# Mutating a minibinder against a flavodoxin-like domain

## The starting design

The starting design was a helical minibinder of 78 residues, lying across several loops and helical segments of a flavodoxin-like domain-containing protein. All structures and effects described here came from computational prediction, and none was confirmed by experiment.

Target sequence: MSNLEIIIGSQMGSAEYVAEQLAEDLESRSVSCNLHEQPDLSECTGDTWLIVTSTYGAGDYPENLLPFISQLQAKSDMSHIKFAVVGIGDSSYDTYNYAAINGAKLLTDKGAKPLLPTLTIDVLDEALPEDTALEWLPELSEILKAS

Starting binder sequence: NEEDDLVPVDEEEMREKLFKLLDEKEELLTKKRIEKGPERFIRLVAKKKEEMKEELKKVPIKRKKEYKKYLDIVRQAV

Modelled complex:
């Protein structure tokens, strides 16, 4: 398996930190990861992606993720890509986790294959977002091992 | 409503409200972790908060529309 490309959209640090924690656990299981804090599509050379993103403003992508999203929007075919998405948001807003949801839809509309349903994490939950993500991660690891 | 969005606001007062909200957001995001301790996350949130405060000092907030835009940005920031 080529490196897992971990693509981060973050404003206050939650998605960045969750991505770091997931990468650390995956590396401990011999899954090599590349973390992209300023994602550029040309640098995401592996075919398996993990997008970890919060939601910005009124449902928009975080600013650091916008160049990557713009590059994706210009592509007509992403059918070689397999992906998973983790969203981190605040459920008191109507646009809760829109960036994660819309990012997954953008990829599937271009033929990419979701490995799992998008995970949405609520910062209002009692559990820490990284703990929720780490509890979910074995499900992804199983799929990655089988491929 | 769209006409209400054009109503002028006190720019300094609106910045103070946004700064207070950023402090509250920092507390929300870090509260449980302060006691259980990934210091890395706590420092990261503090850094991002200060960066957002500096950006908010640079932007005009003269109408309700601008305040509402930045209010949404700050409230959803995680």
């Amino acid at each position: 398996m080529s490196n897992l490309e971990i693509i981060i959209g973050s404003q206050m640090g939650s998605a960045e930190y969750v991505a770091e924690q997931l990468a650390e656990d995956l590396e401990s299981r011999s899954v090599s990861c590349n973390l992209h804090e300023q994602p550029d599509l040309s640098e995401c050379t592996g075919d398996t992606w993990l997008i970890v993103t919060s939601t910005y403003g009124a449902g928009d992508y975080p600013e650091n993720l916008l160049p990557f999203i713009s590059q994706l929007q210009a592509k007509s075919d992403m059918s070689h890509i397999k992906f998973a998405v983790v969203g981190i948001g605040d459920s008191s807003y109507d646009t809760y986790n829109y960036a994660a949801i819309n990012g997954a839809k953008l990829l599937t509309d271009k033929g990419a294959k979701p490995l799992l349903p998008t995970l949405t994490i609520d910062v209002l939950d009692e559990a820490l977002p990284e703990d929720t993500a780490l509890e979910w991660l074995p499900e992804l690891s199983e799929i990655l091992k089988a491929s | 409503n769209e006409e209400d969005d054009l109503v002028p606001v006190d720019e300094e007062e609106m910045r103070e409200k946004l700064f207070k909200l950023l402090d509250e957001k920092e507390e929300l995001l870090t509260k449980k972790r302060i006691e259980k301790g990934p210091e890395r996350f706590i420092r990261l949130v503090a850094k991002k908060k200060e960066e957002m405060k500096e950006e908010l000092k640079k932007v005009p907030i003269k109408r309700k529309k601008e305040y509402k835009k930045y209010l949404d940005i700050v409230r959803q920031a995680v």

On binder helix 2, Lys25 and Arg33 formed salt bridges with target Asp90 and Glu130 respectively, while Leu29 rested against target Met12 and Val123. Helix 3 ran along the target from Gln11 to Glu20, and helix 4 met the target loops around Gly57 and Tyr93. The binder's terminal Val78 nestled among target Ser14, Ile88 and Val123, its backbone hydrogen-bonded to that of target Met12.

## Pro38→Lys/Phe41→Leu/Lys48→Arg

Predicted binding was much weaker for Pro38→Lys/Phe41→Leu/Lys48→Arg than for the starting design. Binder Pro38 and Phe41 had leaned on target Tyr17, and binder Lys48 on target Met12. The mutant could not be placed reliably, and this result alone could not single out a responsible mutation.

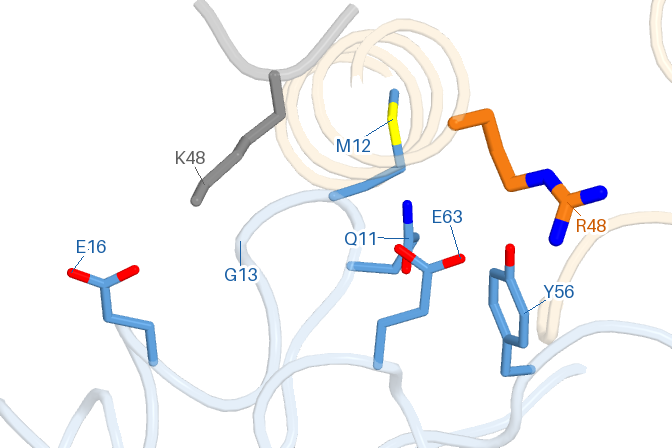
Lys48→Arg overlaid on the earlier pose near target Met12 and Glu16, with the old side chain gray, the new one orange and target residues blue. Throughout, dashed lines are the polar contacts of just the one model drawn; a bond that most other predictions lack is treated as absent in the text.

## Arg33→Ser/Phe41→Val/Val78→Leu

The calculation strongly disfavored Arg33→Ser/Phe41→Val/Val78→Leu, giving no dependable binding mode. These mutations removed the charge paired with target Glu130, took away the ring against target Tyr17 and enlarged the terminal side chain. Any of them could have contributed.

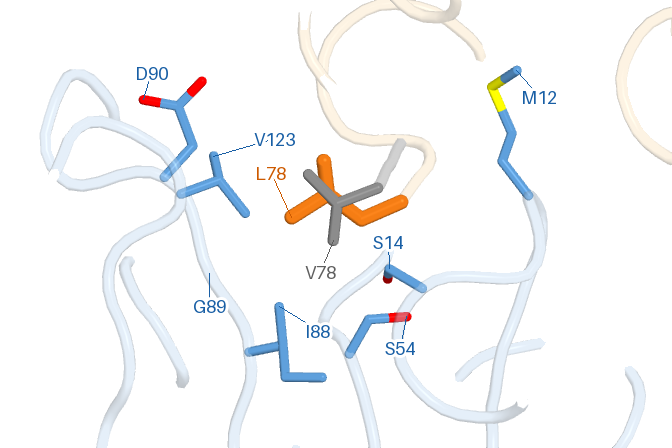
Val78→Leu among target Met12, Ser14, Ile88 and Val123.

## Lys48→Arg

On its own, Lys48→Arg was expected to enhance affinity, and this mutant became the running best. The arginine, on helix 3, kept the contact with target Met12 and added a salt bridge to target Glu16. Binder Lys25 also came against target Met12.

Arginine's long stem and broad guanidinium group probably let it serve a nonpolar neighbor and a carboxylate together. The first mutant's loss therefore seemed to involve its other mutations.

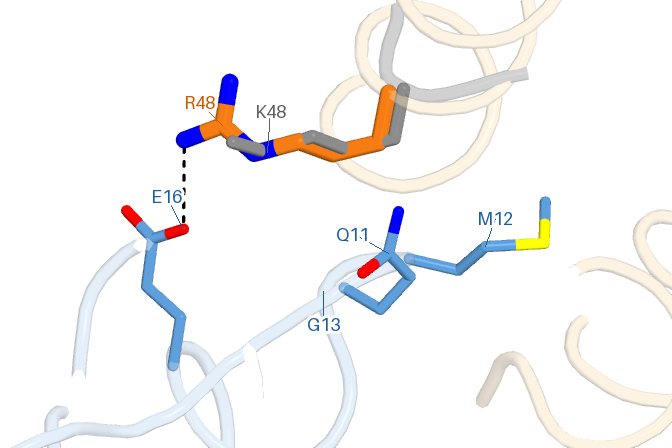
Lys48→Arg beside target Gln11, Met12, Gly13 and Glu16.

## Gln76→Asn

Gln76→Asn improved predicted binding and was carried forward with Arg48. The shorter amide on helix 4 retained the hydrogen bonds to target Thr95 and the Gly57 backbone but no longer lay against target Tyr93. Binder Asp72 gained contact with target Ala58, binder Arg75 lost its backbone hydrogen bond to target Tyr93, and binder Val78 left target Ser14. A less flexible side chain may have made the same hydrogen bonds at a lower cost.

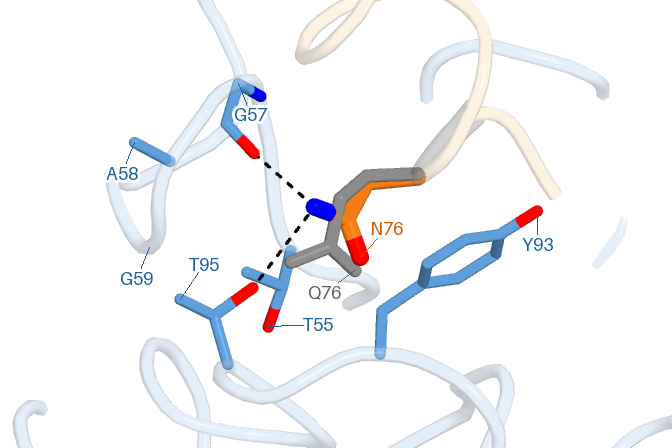
Gln76→Asn near target Gly57, Tyr93 and Thr95.

## Lys32→Phe/Lys49→Glu/Val78→Phe

Lys32→Phe/Lys49→Glu/Val78→Phe was expected to reduce affinity sharply, and its placement was uncertain. Binder Lys32 had hydrogen-bonded to the backbone of target Asp125 and Glu126, which a phenyl ring cannot do. Binder Lys49, beside target Met12, had its charge reversed, and the terminal valine became much bulkier. These effects could not be separated.

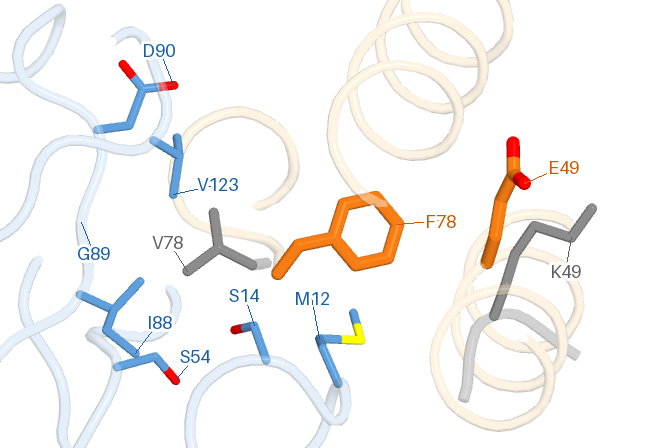
Val78→Phe and Lys49→Glu with target Met12, Ser14, Ile88 and Val123.

## Arg48→Asn

With Arg48→Asn, predicted binding fell far below that of the running best, and no reliable complex emerged. Asparagine is neutral and probably too short to span target Met12 and Glu16. The order of preference, arginine over lysine over asparagine, suggested a need for both reach and positive charge.

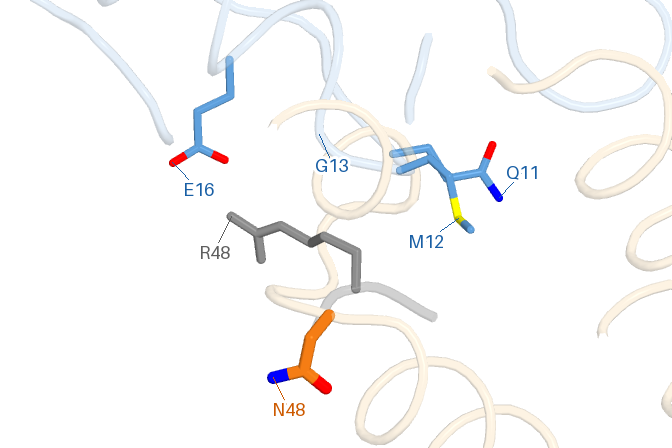
Arg48→Asn superimposed on the earlier pose, with target Met12 and Glu16.

## Lys36→Met

Lys36→Met was heavily disfavored by the calculation, which left the binder's position unresolved. This helix 2 lysine had only grazed target Leu128, so direct contacts did not explain the loss. Its charge may have helped near an acidic part of the target.

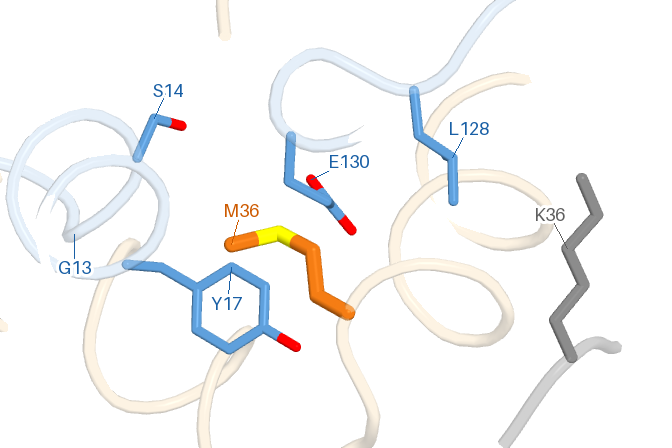
Lys36→Met overlaid on the earlier pose near target Tyr17, Leu128 and Glu130.

## Arg33→Leu

Predicted binding was weaker after Arg33→Leu. Leucine preserved the contact with target Leu128 but lost the salt bridge to target Glu130. Binder Phe41 newly touched target Gly13, and binder Arg48 hydrogen-bonded to the backbone of target Gln11, yet these gains apparently did not offset depriving Glu130 of a polar partner.

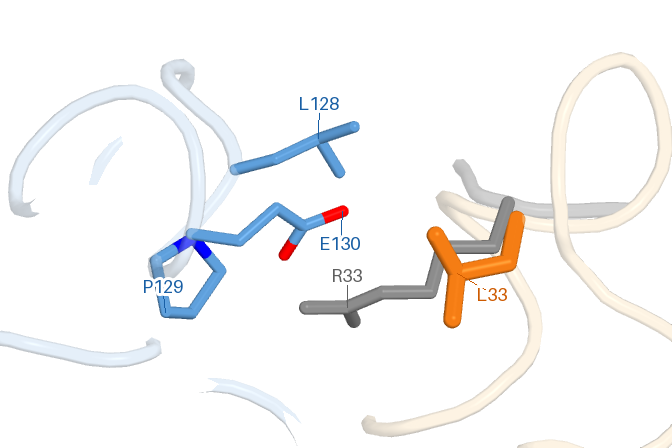
Arg33→Leu facing target Leu128, Pro129 and Glu130.

## Leu22→His/Val45→Met/Asp72→Glu

The Leu22→His/Val45→Met/Asp72→Glu mutant had greatly reduced predicted binding and no trustworthy pose. Binder Leu22 and, marginally, Val45 had touched target Met12, while binder Asp72 had met target Gly57 and Ala58. Added polarity or bulk around the target methionine was a possible cause, as was the longer acid.

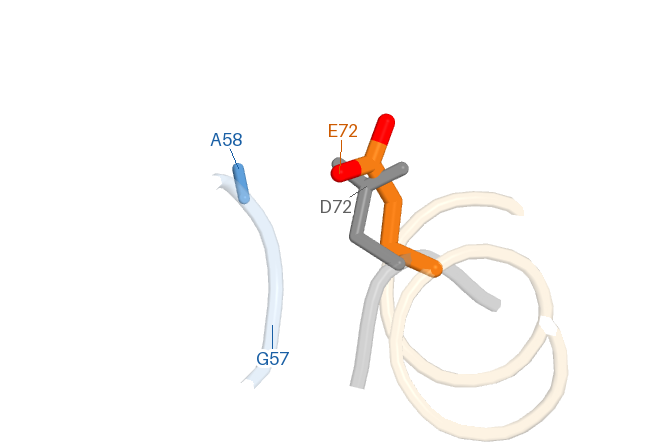
Asp72→Glu next to target Gly57 and Ala58.

## Pro38→Ile

Pro38→Ile was expected to reduce affinity greatly, and the binder found no well-defined position. The proline, in the loop between helices 2 and 3, had only brushed target Tyr17, too little to account for the result. A branched, nonpolar side chain may have suited this loop poorly.

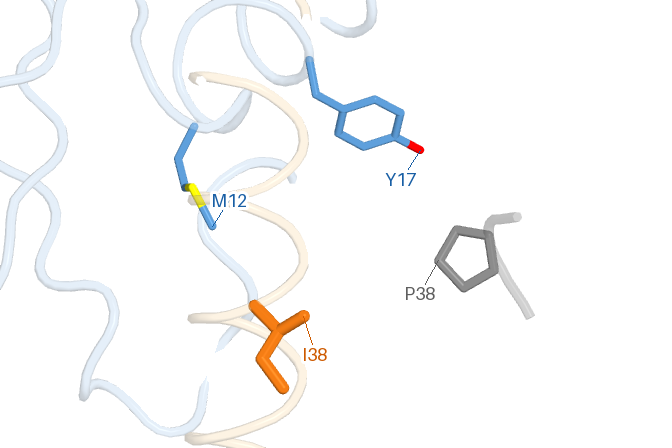
Pro38→Ile superimposed on the earlier pose, with target Met12 and Tyr17.

## Leu28→Tyr

The calculation disfavored Leu28→Tyr. The tyrosine kept leucine's contact with target Leu124, reached target Val123 and hydrogen-bonded to its backbone. However, binder Leu29, Phe41 and Asp72 lost touch with target Val123, Ser14 and Ala58 respectively. Fitting the larger ring on helix 2 may have shifted the binder, so that a local gain cost more elsewhere.

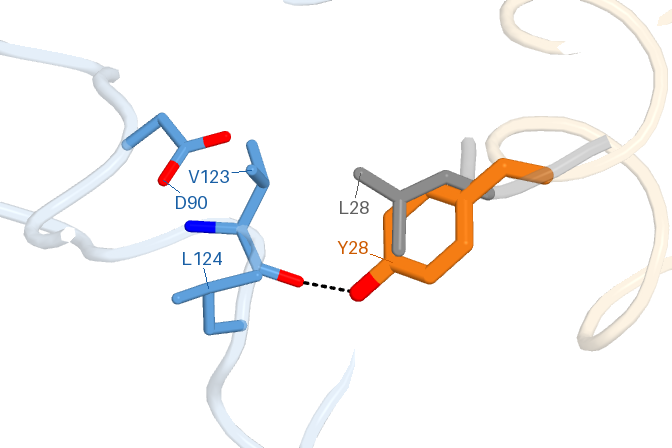
Leu28→Tyr near target Asp90, Val123 and Leu124.

## Ala77→Asn

Ala77→Asn made predicted binding much weaker. In the binder's tail, asparagine touched target Gln11 as well as alanine's partner, target Met12. Binder Val78 regained target Ser14, while binder Asp72 lost target Ala58. These small shifts hardly explained so large a drop, though enclosing an amide without hydrogen-bond partners could have been costly.

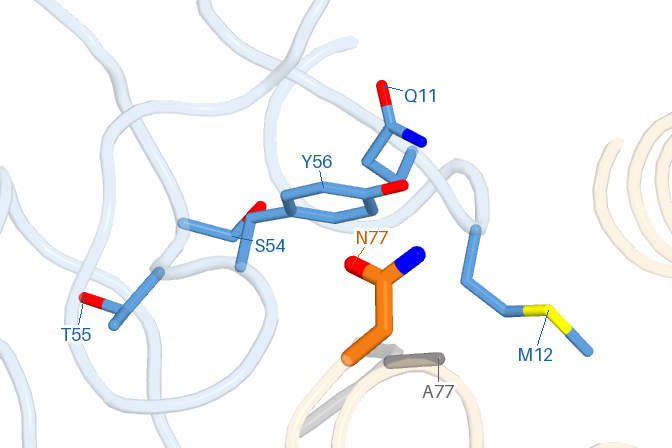
Ala77→Asn among target Gln11, Met12, Thr55 and Tyr56.

## Leu29→Trp

A large loss of affinity was predicted for Leu29→Trp, with no convincing arrangement of the complex. The leucine had fitted against target Met12 and Val123, and an indole ring was probably too large for that nonpolar space.

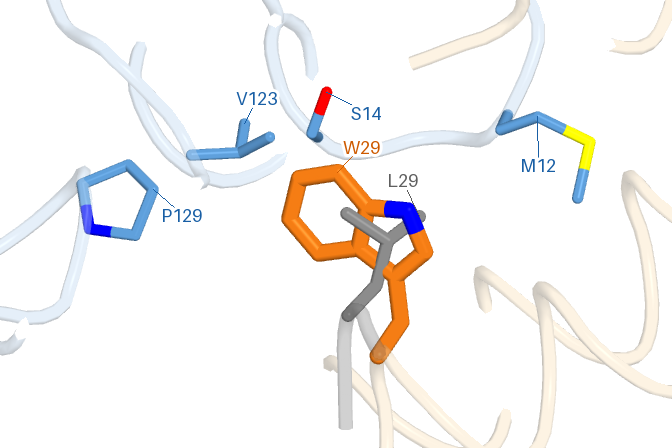
Leu29→Trp with target Met12, Ser14, Val123 and Pro129.

## Lys25→Ala

Lys25→Ala was strongly disfavored by the calculation. The salt bridge to target Asp90 vanished, leaving an alanine that scarcely reached target Met12. Binder Lys49 and Asp72 also lost their target contacts, although binder Lys32, Asn76 and Val78 made new ones. The charged pair appeared to be an anchor that scattered gains could not replace.

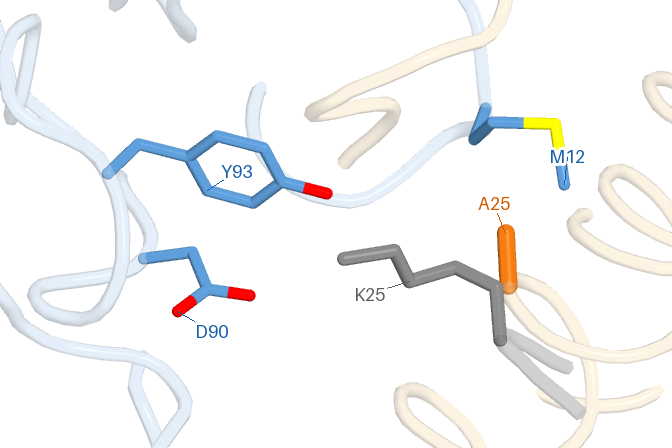
Lys25→Ala near target Met12, Asp90 and Tyr93.

## Ala77→Val

Predicted binding was reduced by Ala77→Val. Valine touched target Gln11 and Tyr56 in addition to Met12, and binder Val78 regained target Ser14, so lost contacts were not the explanation. Together with the asparagine result, this suggested a tight site where extra volume was unwelcome and polar volume more so.

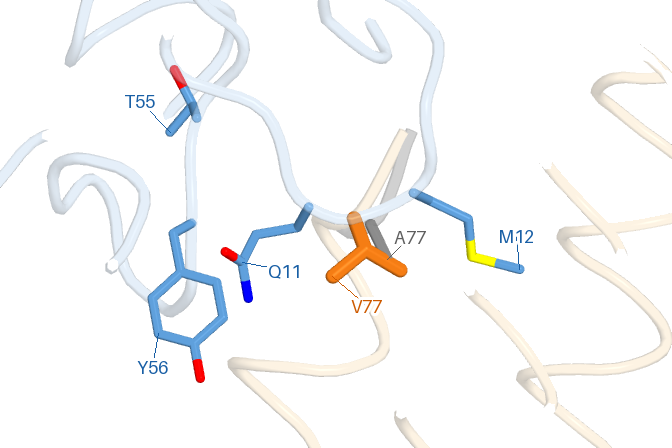
Ala77→Val beside target Gln11, Met12, Thr55 and Tyr56.

## Asp4→Glu/Arg33→Tyr/Pro38→Lys

Predicted binding was stronger for Asp4→Glu/Arg33→Tyr/Pro38→Lys, which became the running best. Binder Tyr33 lay against target Leu128 and Glu130, replacing arginine's salt bridge to the latter with a hydrogen bond. Binder Lys38 reached target Leu128 and supplied its own salt bridge to Glu130. Position 4, on helix 1, made no lasting target contact before or after.

No mutation could be credited alone, but tyrosine and lysine plausibly shared the work of satisfying the carboxylate. Pro38→Lys had also appeared in the disfavored first mutant, a reminder that a combination's outcome need not describe each member.

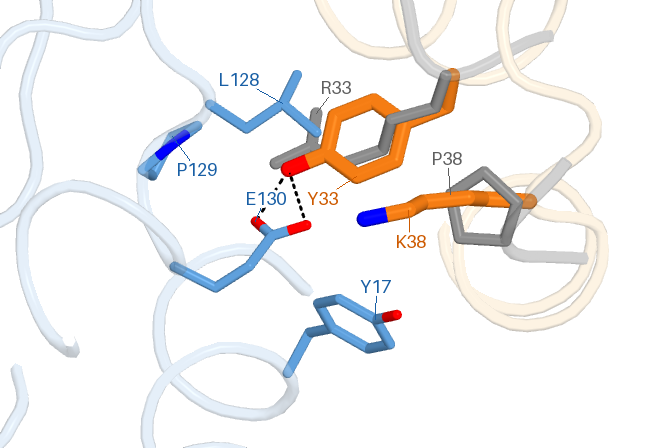
Arg33→Tyr and Pro38→Lys with target Tyr17, Leu128, Pro129 and Glu130.

## Asp72→Glu

Asp72→Glu alone was expected to reduce affinity relative to the new running best. Glutamate still met target Gly57 and Ala58, but helix 2 changed its contacts: Lys25 lost its salt bridge to target Asp90, and Leu28 and Leu29 parted from target Leu124 and Val123. Binder Lys32 and Lys38 gained target Tyr17, and Lys32 paired with target Glu130. The extra methylene may have tilted the binder away from more valuable interactions.

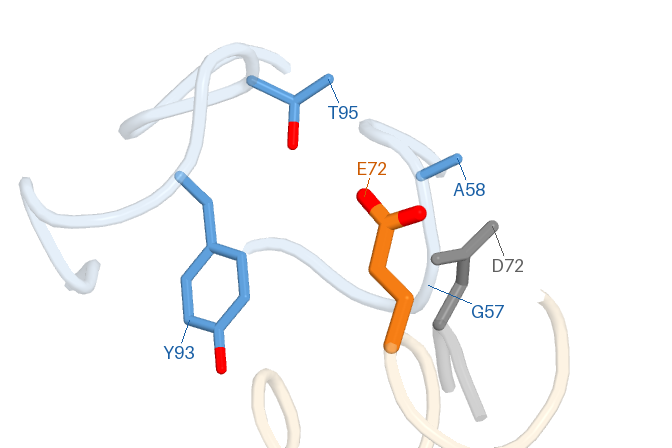
Asp72→Glu near target Gly57, Ala58, Tyr93 and Thr95.

## The final design

The best design overall carried Asp4→Glu/Arg33→Tyr/Pro38→Lys/Lys48→Arg/Gln76→Asn. Its interface was modelled with confidence, and its predicted binding was much stronger than that of the starting design.

Final binder sequence: NEEEDLVPVDEEEMREKLFKLLDEKEELLTKKYIEKGKERFIRLVAKRKEEMKEELKKVPIKRKKEYKKYLDIVRNAV

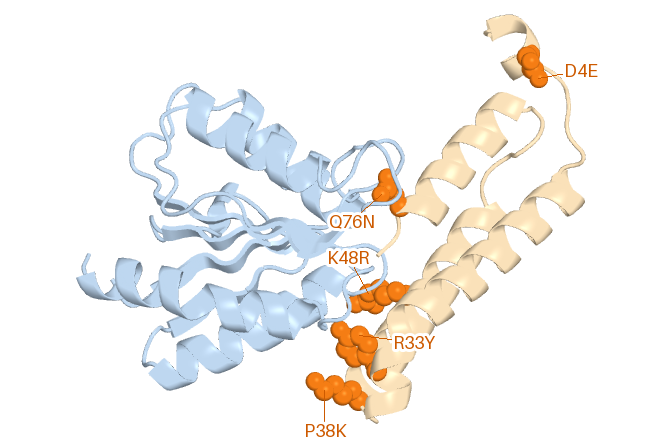
The final complex, with the target pale blue, the binder pale orange and side chains that differ from the start as orange spheres.

## What this target wants from a binder

The predictions favored positive or hydrogen-bonding partners for the target's acids: binder Lys25 for Asp90, Arg48 for Glu16, and Tyr33 with Lys38 for Glu130. They also favored keeping binder Lys36. Binder Lys32 held the backbone of target Asp125 and Glu126, and binder Arg40 paired with target Glu20, though neither was tested alone.

Around target Met12, Val123 and Leu124, the predictions favored nonpolar side chains of modest size, with leucine at binder positions 28 and 29 and alanine at 77. Binder Phe41 and Val78 were replaced only in disfavored combinations, so the case for keeping them was less direct. Against the target's Gly57 loop, the short binder residues Asp72 and Asn76 were preferred to their longer relatives.

The changes to avoid, according to the calculations, were removing the positive charges at binder positions 25, 36 and 48, placing aliphatic residues such as Leu33 or Ile38 near target Glu130, and adding bulk at positions 28, 29, 72 or 77, even where it created new contacts.